# Substitutions in a minibinder against a bacterial CBS domain-containing protein

The target was a bacterial CBS domain-containing protein.

Target sequence: MNVKVHELMAASVVTTQPHVTVEHVRGILERNKIGAIPVVDTDGHPVGIVSATDLVADLKAGSPISSVMTEKVYTVPKYEDVSIAARVMRNHKIHRVVVTHEQQVVGILSAFDLLKLVEGHRFVAKNAPTGSKRRGGKRQ

Starting binder sequence: GEEMSEEEKELYKDILDVLASDAKDDLKTLIKKLKKENVSEEDVEEITEEMEEEVEEFFEENKNEDFSEFVKKYKKFMKKMEKKIKKKLKKLQ

Folding the sequences together gives this model.
Amino acid sequence: MNVKVHELMAASVVTTQPHVTVEHVRGILERNKIGAIPVVDTDGHPVGIVSATDLVADLKAGSPISSVMTEKVYTVPKYEDVSIAARVMRNHKIHRVVVTHEQQVVGILSAFDLLKLVEGHRFVAKNAPTGSKRRGGKRQ
Amino acid sequence: GEEMSEEEKELYKDILDVLASDAKDDLKTLIKKLKKENVSEEDVEEITEEMEEEVEEFFEENKNEDFSEFVKKYKKFMKKMEKKIKKKLKKLQ
């Protein structure tokens, strides 16, 4: 595959830290119109990830984000092949990976970002049989 | 178009599997967001199972679809599912 992770991810990333409150992080997600945010330590290393879905629950607004974040963080380097990122998502049943460069968080890549890869005409399933529906009308 | 390489076929399958899982989670989250307190957990679970079955059927029926057509059908399918969820919850509330 000739498409690298950094080609699909946003040029900048918003991050947060473990002690920041749930309410503050909700604000960050809303103001930035993003679905998830990496949680980093003081050195910029990933220590967690929080999605808007994680924050739907009835949580105390003053709670630290560390109390609700997903601590198992899967990362890929920014120059990694997108096929590897997709495989990581599938194998670990996650929908986002954190993108790193020199051990720093530099982005986030989602399943939706992978879908945009296809709109760029990177691969096409021509003449493949469809399941119960056929282009052109005849069973193969 | 061109035939996909084995690597491209594997990537496409990985993308579809992830999207199916993501779609199920998105719909489940929407149900929890829209339900009122008078909707029982049993009813929520029933609606969730129905939606998950429809997602699985959609992806199975369209797994070999031309990808540009798949994207169009996927967007339409998700909007249909959102409307269906709203309708089912309204009947219960």
């Amino acid at each position: 595959m000739n498409v690298k992770v950094h080609e699909l991810m946003a040029a900048s990333v918003v991050t947060t830290q473990p002690h920041v409150t749930v309410e503050h992080v909700r604000g960050i997600l809303e103001r930035n119109k993003i679905g998830a945010i990496p949680v980093v330590d003081t050195d910029g290393h990933p220590v967690g990830i929080v999605s808007a879905t994680d924050l739907v629950a009835d949580l105390k607004a003053g709670s630290p984000i560390s109390s609700v974040m997903t601590e198992k963080v899967y990362t890929v380097p920014k120059y990694e092949d997108v096929s590897i990122a997709a495989r990581v998502m599938r194998n670990h049943k996650i929908h986002r990976v954190v993108v790193t460069h020199e051990q720093q968080v530099v982005g986030i890549l989602s399943a939706f970002d992978l879908l945009k890869l296809v709109e760029g005409h990177r691969f096409v399933a021509k003449n493949a049989p469809t399941g119960s529906k056929r282009r052109g009308g005849k069973r193969q | 178009g061109e035939e996909m390489s084995e690597e491209e076929k594997e990537l496409y399958k990985d993308i579809l599997d992830v999207l199916a899982s993501d779609a199920k989670d998105d719909l489940k989250t929407l149900i929890k967001k829209l339900k009122k307190e008078n909707v029982s957990e049993e009813d929520v679970e029933e609606i969730t199972e129905e939606m998950e079955e429809e997602v699985e059927e959609f992806f199975e029926e369209n797994k070999n679809e031309d990808f540009s057509e798949f994207v169009k059908k996927y967007k339409k399918f998700m909007k249909k599912m959102e409307k269906k969820i709203k309708k089912k919850l309204k009947k219960l509330q």

All structures and binding outcomes here were computed predictions, not measurements.

## 1. D22→E

Binder D22, in helix 1, lay against target H95 and hydrogen-bonded to it through the backbone. The variant was predicted to outperform the starting binder and became the working design.

E22 kept both contacts and added a salt bridge to target R96, probably thanks to its longer reach. The binder shifted, bringing its L19 onto target F112.

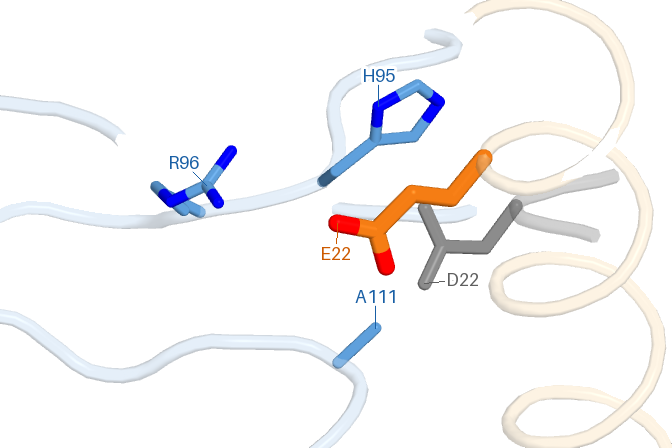
D22→E beside target H95, R96 and A111, with the old side chain gray, the new one orange and target residues blue. Throughout, dashed lines are the polar contacts of just the one model drawn; the discussion ignores those that don't recur across predictions.

## 2. L11→M/L19→R

In helix 1, L11 touched target S83, and L19 rested on target A111, F112 and L115. Together the substitutions greatly loosened predicted binding and were dropped.

The binder could not be placed reliably. Pushing a charged arginine into a hydrophobic patch was a plausible cause, although neither change was tried alone.

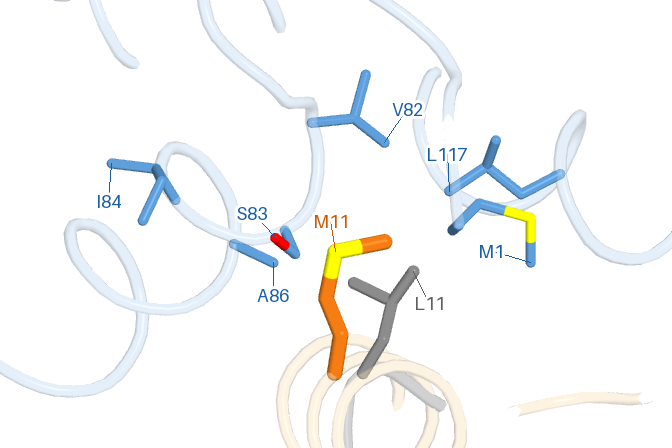
L11→M, with the variant laid onto the earlier pose, near target M1, V82, S83, I84, A86 and L117.

## 3. E22→D/Y74→F

Binder E22 engaged target H95 and R96, while Y74, in helix 3, only grazed target F112. Computationally, the variant bound less favorably than the working design, which was retained.

No dependable binding arrangement emerged. Shortening residue 22 reversed the first substitution and may have cost the salt bridge, but its effect could not be separated from that of F74.

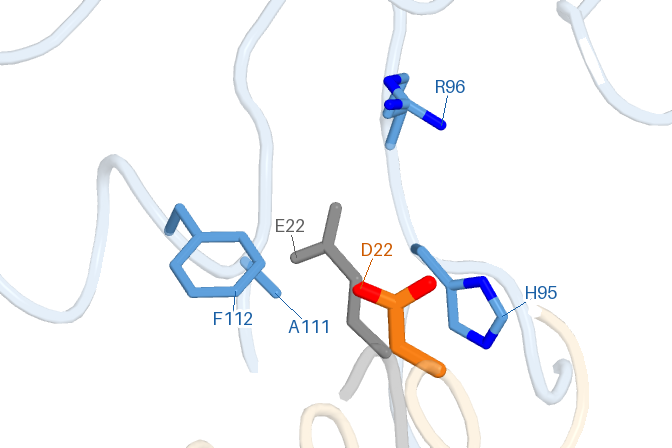
E22→D beside target H95, R96, A111 and F112.

## 4. E8→Q

Binder E8, early in helix 1, made marginal contact with target M1. The variant roughly matched the working design in predicted binding and was not adopted.

Q8 settled against target M1, and binder M4 met target H121. Neither these contacts nor the lost charge appeared to matter much.

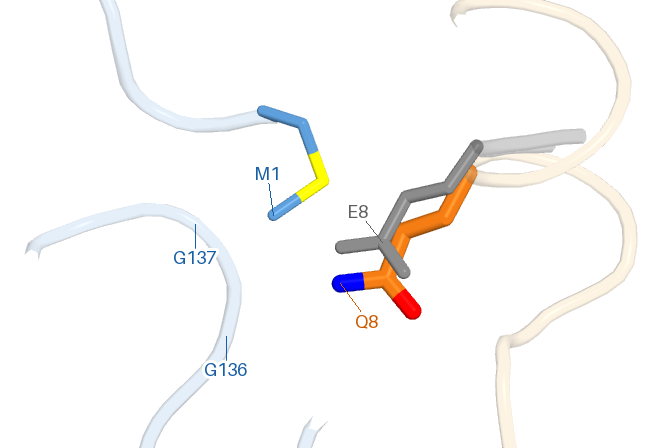
E8→Q near target M1, G136 and G137.

## 5. D14→A/L19→F

In helix 1, D14 formed a salt bridge with target R90, and L19 contacted target A111, F112 and L115. Introduced into the working design, the pair weakened modelled binding and was discarded.

A14 still touched R90 but could not pair with its charge, and F19 kept only L115. The binder moved, and its F70 and V71 lost contacts too. The missing salt bridge, the bulkier ring or both could have been responsible.

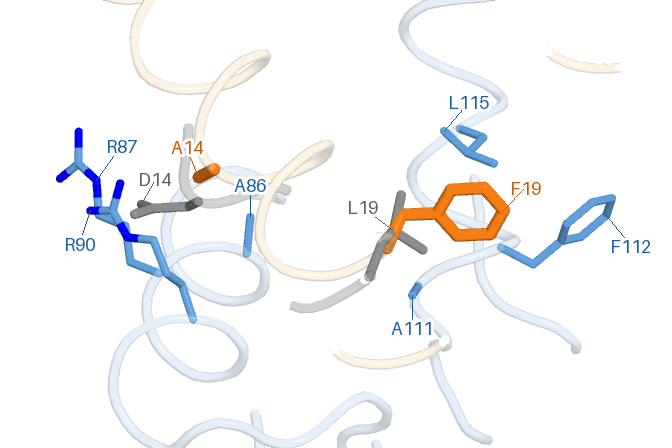
D14→A/L19→F with target A86, R87, R90, A111, F112 and L115.

## 6. V18→A/Y74→F

Binder V18, in helix 1, sat among target M89, R90, H95 and A111, while Y74 scarcely reached target F112. The variant was computed to bind far more favorably and became the working design.

A18 touched only M89, and F74 lay against target F112 and L115. The binder repositioned, forming salt bridges from its E10 to target R90 and its D14 to target R87. A smaller residue 18 may have let helix 1 seat better, and removing the tyrosine hydroxyl may have suited the nonpolar patch. Neither substitution could be credited alone, and F74 had also been present in the unsuccessful variant 3.

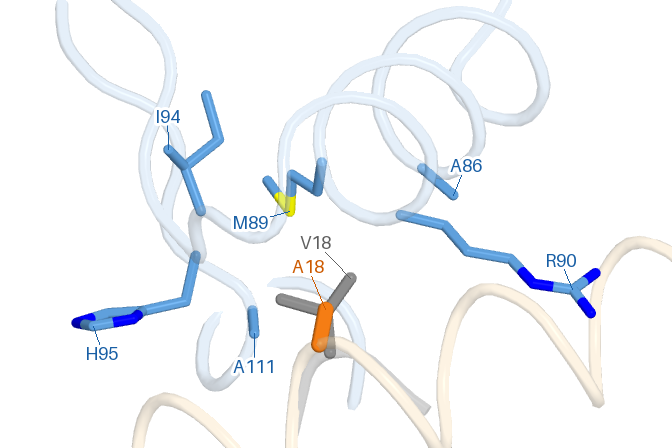
V18→A among target A86, M89, R90, I94, H95 and A111.

## 7. E7→N/L19→F

Binder E7, in helix 1, brushed target A128, and L19 still lay on target A111, F112 and L115. The variant fell far short of the working design in predicted binding and was rejected.

N7 made no lasting contact, F19 again lost A111, and the shifted binder gave up the salt bridge from its E10 to target R90. Both variants containing F19 fared poorly, suggesting that leucine fitted this site better, though each carried a second change.

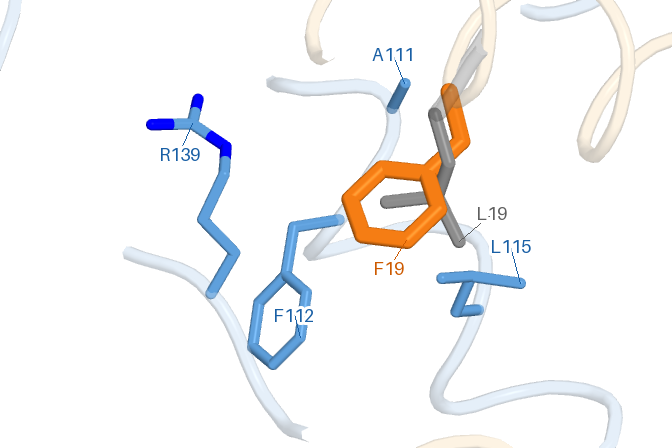
L19→F, with the old binder laid onto the new pose, near target A111, F112, L115 and R139.

## 8. E8→D/F67→L

Binder E8 touched target V124 and hydrogen-bonded to the backbone of A125. In helix 3, F67 spanned target L115, L117, V118 and F123. The substitutions loosened predicted binding and were not kept.

In the altered pose, D8 touched F123 instead, and L67 reached only V118 and F123. Leucine probably covered this broad hydrophobic surface less well, although the lost hydrogen bond may also have counted.

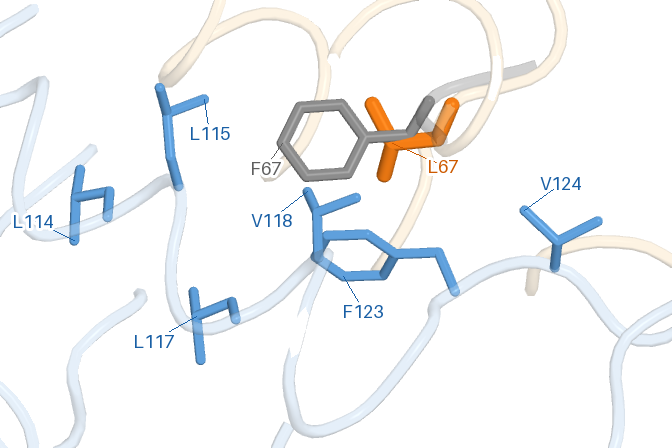
F67→L against target L114, L115, L117, V118, F123 and V124.

## 9. E10→D

Binder E10, in helix 1, formed salt bridges with target R87 and R90. Computationally, the variant bound comparably to the working design, which stayed unchanged.

The shorter D10 only skimmed R87, and binder F67 slipped off target L115 as the pose moved. The salt bridges from position 10 seemed dispensable, as charge pairs exposed to water often are.

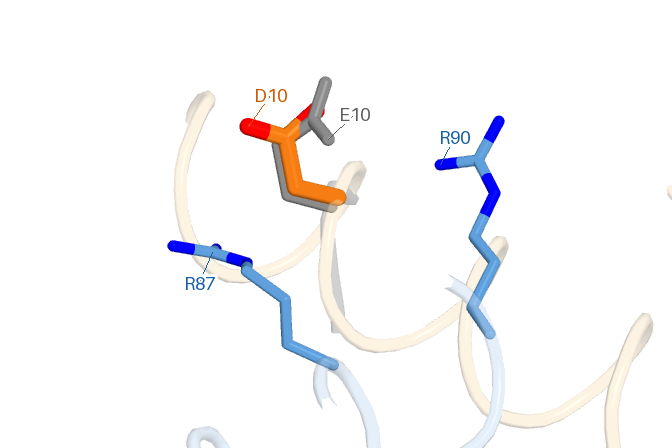
E10→D beside target R87 and R90.

## 10. E8→L/E22→F

Binder E8 contacted target V124 and A125. Binder E22 lay against target H95, paired with R96 and hydrogen-bonded to the backbone of A111 and F112. The variant was predicted to underperform the working design and was set aside.

The binder shifted, and its L8 met target M1, V118 and H121. F22 touched H95 and F112 but made none of the glutamate's polar bonds, a loss that the new nonpolar contacts probably could not offset.

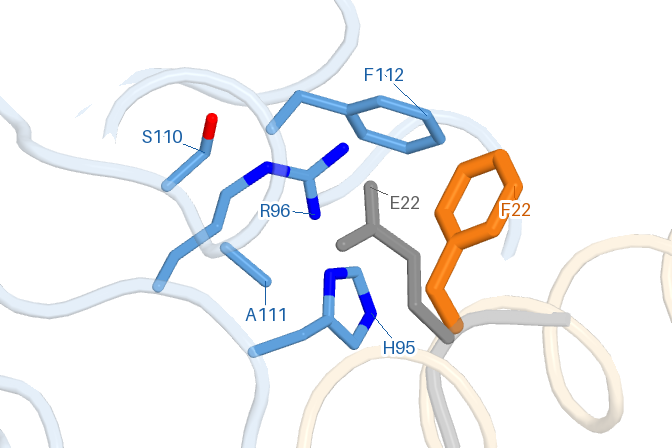
E22→F with target H95, R96, S110, A111 and F112.

## 11. E8→V/A18→Y

Binder E8 met target V124 and A125, and A18 was tucked against target M89. These substitutions sharply weakened modelled binding and were dropped.

No reliable complex was predicted, so there were no new contacts to interpret. Tyrosine may have been too large for the space around position 18, though a contribution from V8 could not be excluded.

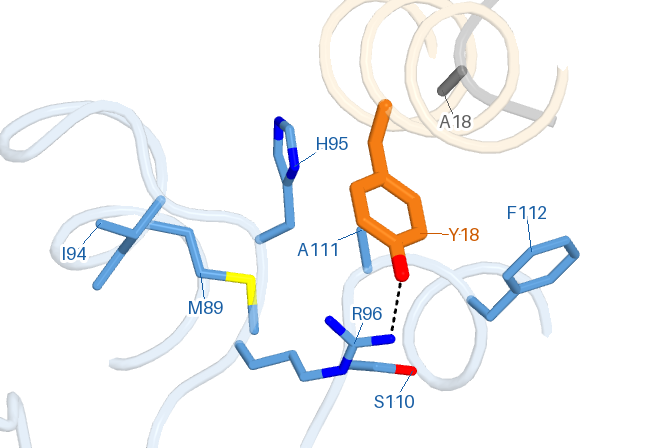
A18→Y among target M89, I94, H95, R96, S110, A111 and F112.

## 12. E22→I

Binder E22 touched target H95 and linked R96 with the backbone of A111 and F112. The variant was computed to bind far less favorably than the working design and was discarded.

Its position on the target was uncertain. As a lone substitution, it gave direct evidence that position 22 mattered, most likely because isoleucine's side chain can form neither a salt bridge nor hydrogen bonds.

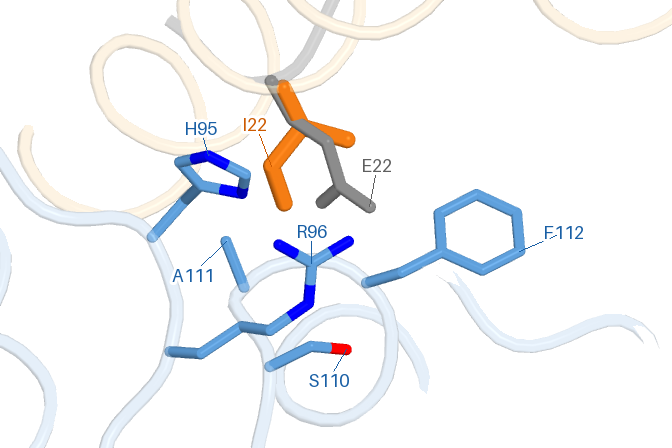
E22→I beside target H95, R96, S110, A111 and F112.

## 13. E8→Q/K28→F

Binder E8 contacted target V124 and A125, whereas K28, further along helix 1, had no stable partner. The variant surpassed the working design in predicted binding and replaced it.

Q8 only grazed target F123, while F28 lay on target T53 and V56. The pose adjusted, and binder D25 and T29 joined that same patch. Since E8→Q alone had been neutral in an earlier design, the added hydrophobic contact from F28 was the likelier source of the gain.

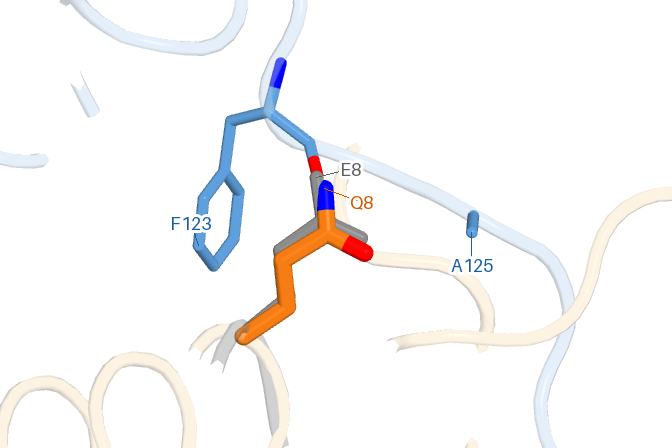
E8→Q, with the old binder laid onto the new pose, near target F123 and A125.

## 14. E22→T/A23→I

Binder E22 still engaged target H95, R96, A111 and F112, and its neighbor A23 lightly touched F112. Built into the working design, the pair greatly loosened predicted binding and was rejected.

The binder found no well-defined placement. The short, uncharged threonine probably could not replace glutamate's bonds, and the larger I23 may have added crowding.

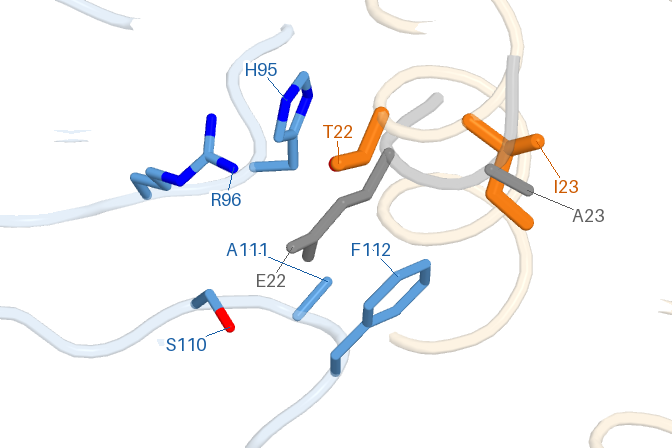
E22→T/A23→I, with the variant laid onto the earlier pose, near target H95, R96, S110, A111 and F112.

## 15. E10→D/F74→I

Binder E10 paired with target R90, and F74 covered target F112 and L115. Computationally, the variant bound much less favorably than the working design and was not carried forward.

D10 had no persistent contact, and I74 kept F112 but lost L115. E10→D alone had made little difference earlier, which pointed to position 74, where isoleucine probably lacked the ring's reach and flat surface.

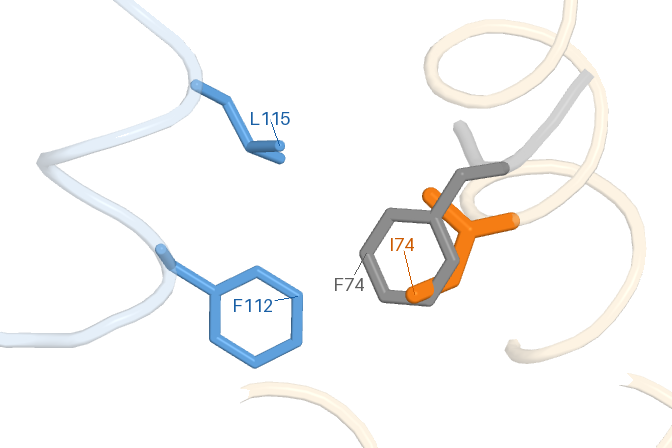
F74→I against target F112 and L115.

## 16. G1→S/S21→L

Binder G1, in the N-terminal loop, had no regular contact with the target. In helix 1, S21 touched and hydrogen-bonded to target H95. The variant was predicted to outperform the working design and took its place.

S1 remained unengaged, while L21 gave up the hydrogen bond and lay along target K93, I94 and H95. Broader packing against this loop was the likely benefit, although the two substitutions were not tested separately.

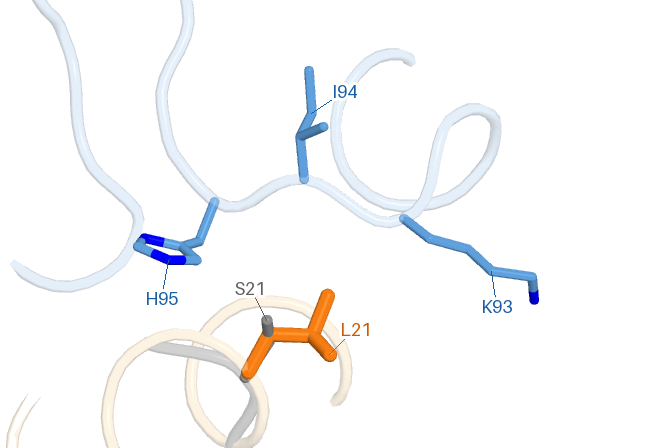
S21→L beside target K93, I94 and H95.

## 17. K33→R/S68→E

Binder K33, in helix 1, had no consistent partner, and S68, in helix 3, just reached target V118. The substitutions left predicted binding about the same and were not adopted.

R33 brushed target A52 and E68 rested on V118, but binder T29 and F67 lost contact with target V56 and L115, respectively. Small gains and losses may have cancelled.

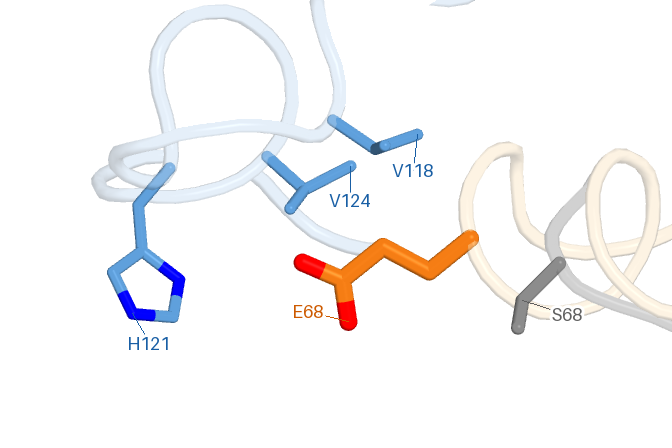
S68→E near target V118, H121 and V124.

## 18. D26→H/F74→L

Binder D26, in helix 1, touched target F112, and F74 lay on target F112 and L115. The variant was computed to bind less favorably than the working design, which was retained.

H26 made no steady contact, L74 only skimmed L115, and binder F28 and T29 came away from target V56. Both substituted positions had lost F112, so either could have contributed, though the result echoed variant 15 in suggesting a preference for a ring at position 74.

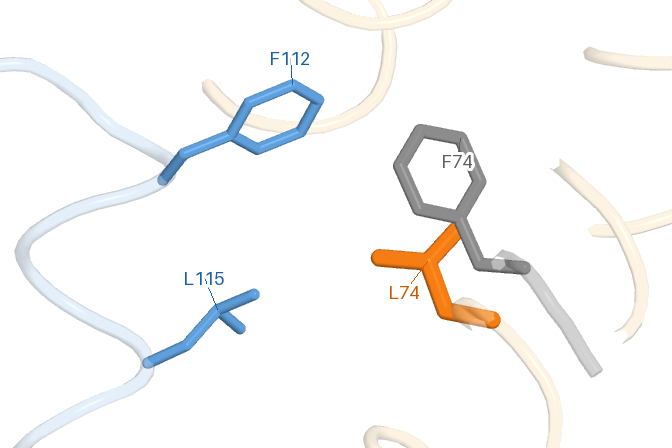
F74→L against target F112 and L115.

## The final design

The best design was variant 16, which carried G1→S/E8→Q/V18→A/S21→L/D22→E/K28→F/Y74→F relative to the start. It was predicted to bind far better than the starting binder, with a confidently modelled interface.

Final sequence: SEEMSEEQKELYKDILDALALEAKDDLFTLIKKLKKENVSEEDVEEITEEMEEEVEEFFEENKNEDFSEFVKKFKKFMKKMEKKIKKKLKKLQ

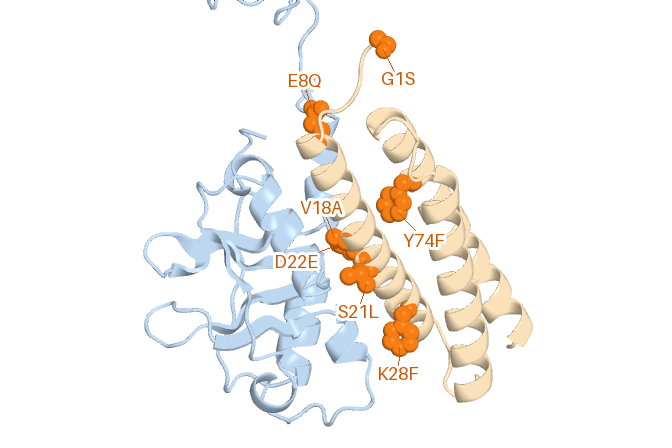
The final complex, with the target pale blue, the binder pale orange and side chains that differ from the start as orange spheres.

## What the predictions favored

Binder helix 1 carried most of the interface, and its clearest preference was for glutamate at 22. That side chain hydrogen-bonded to the backbone of target A111 and F112 and, in earlier designs, also paired with R96. Nearby, the predictions favored a small residue at 18 against target M89, leucine at 19 on target A111, F112 and L115, and an acid at 14 facing target R90. Leucine at 21 on the target's K93–H95 loop and phenylalanine at 28 on target T53 and V56 each accompanied a gain.

On helix 3, the predictions favored phenylalanines at 67 and 74, which together covered target F112, L115, L117, V118 and F123. Binder positions 8, 10, 33 and 68 tolerated the polar exchanges in variants 4, 9 and 17.

The changes to avoid were replacing binder E22, adding bulk at 18, placing a charge or ring at 19, and trading either helix 3 phenylalanine for an aliphatic side chain. Apart from position 22, these preferences rested on paired substitutions and were therefore less certain.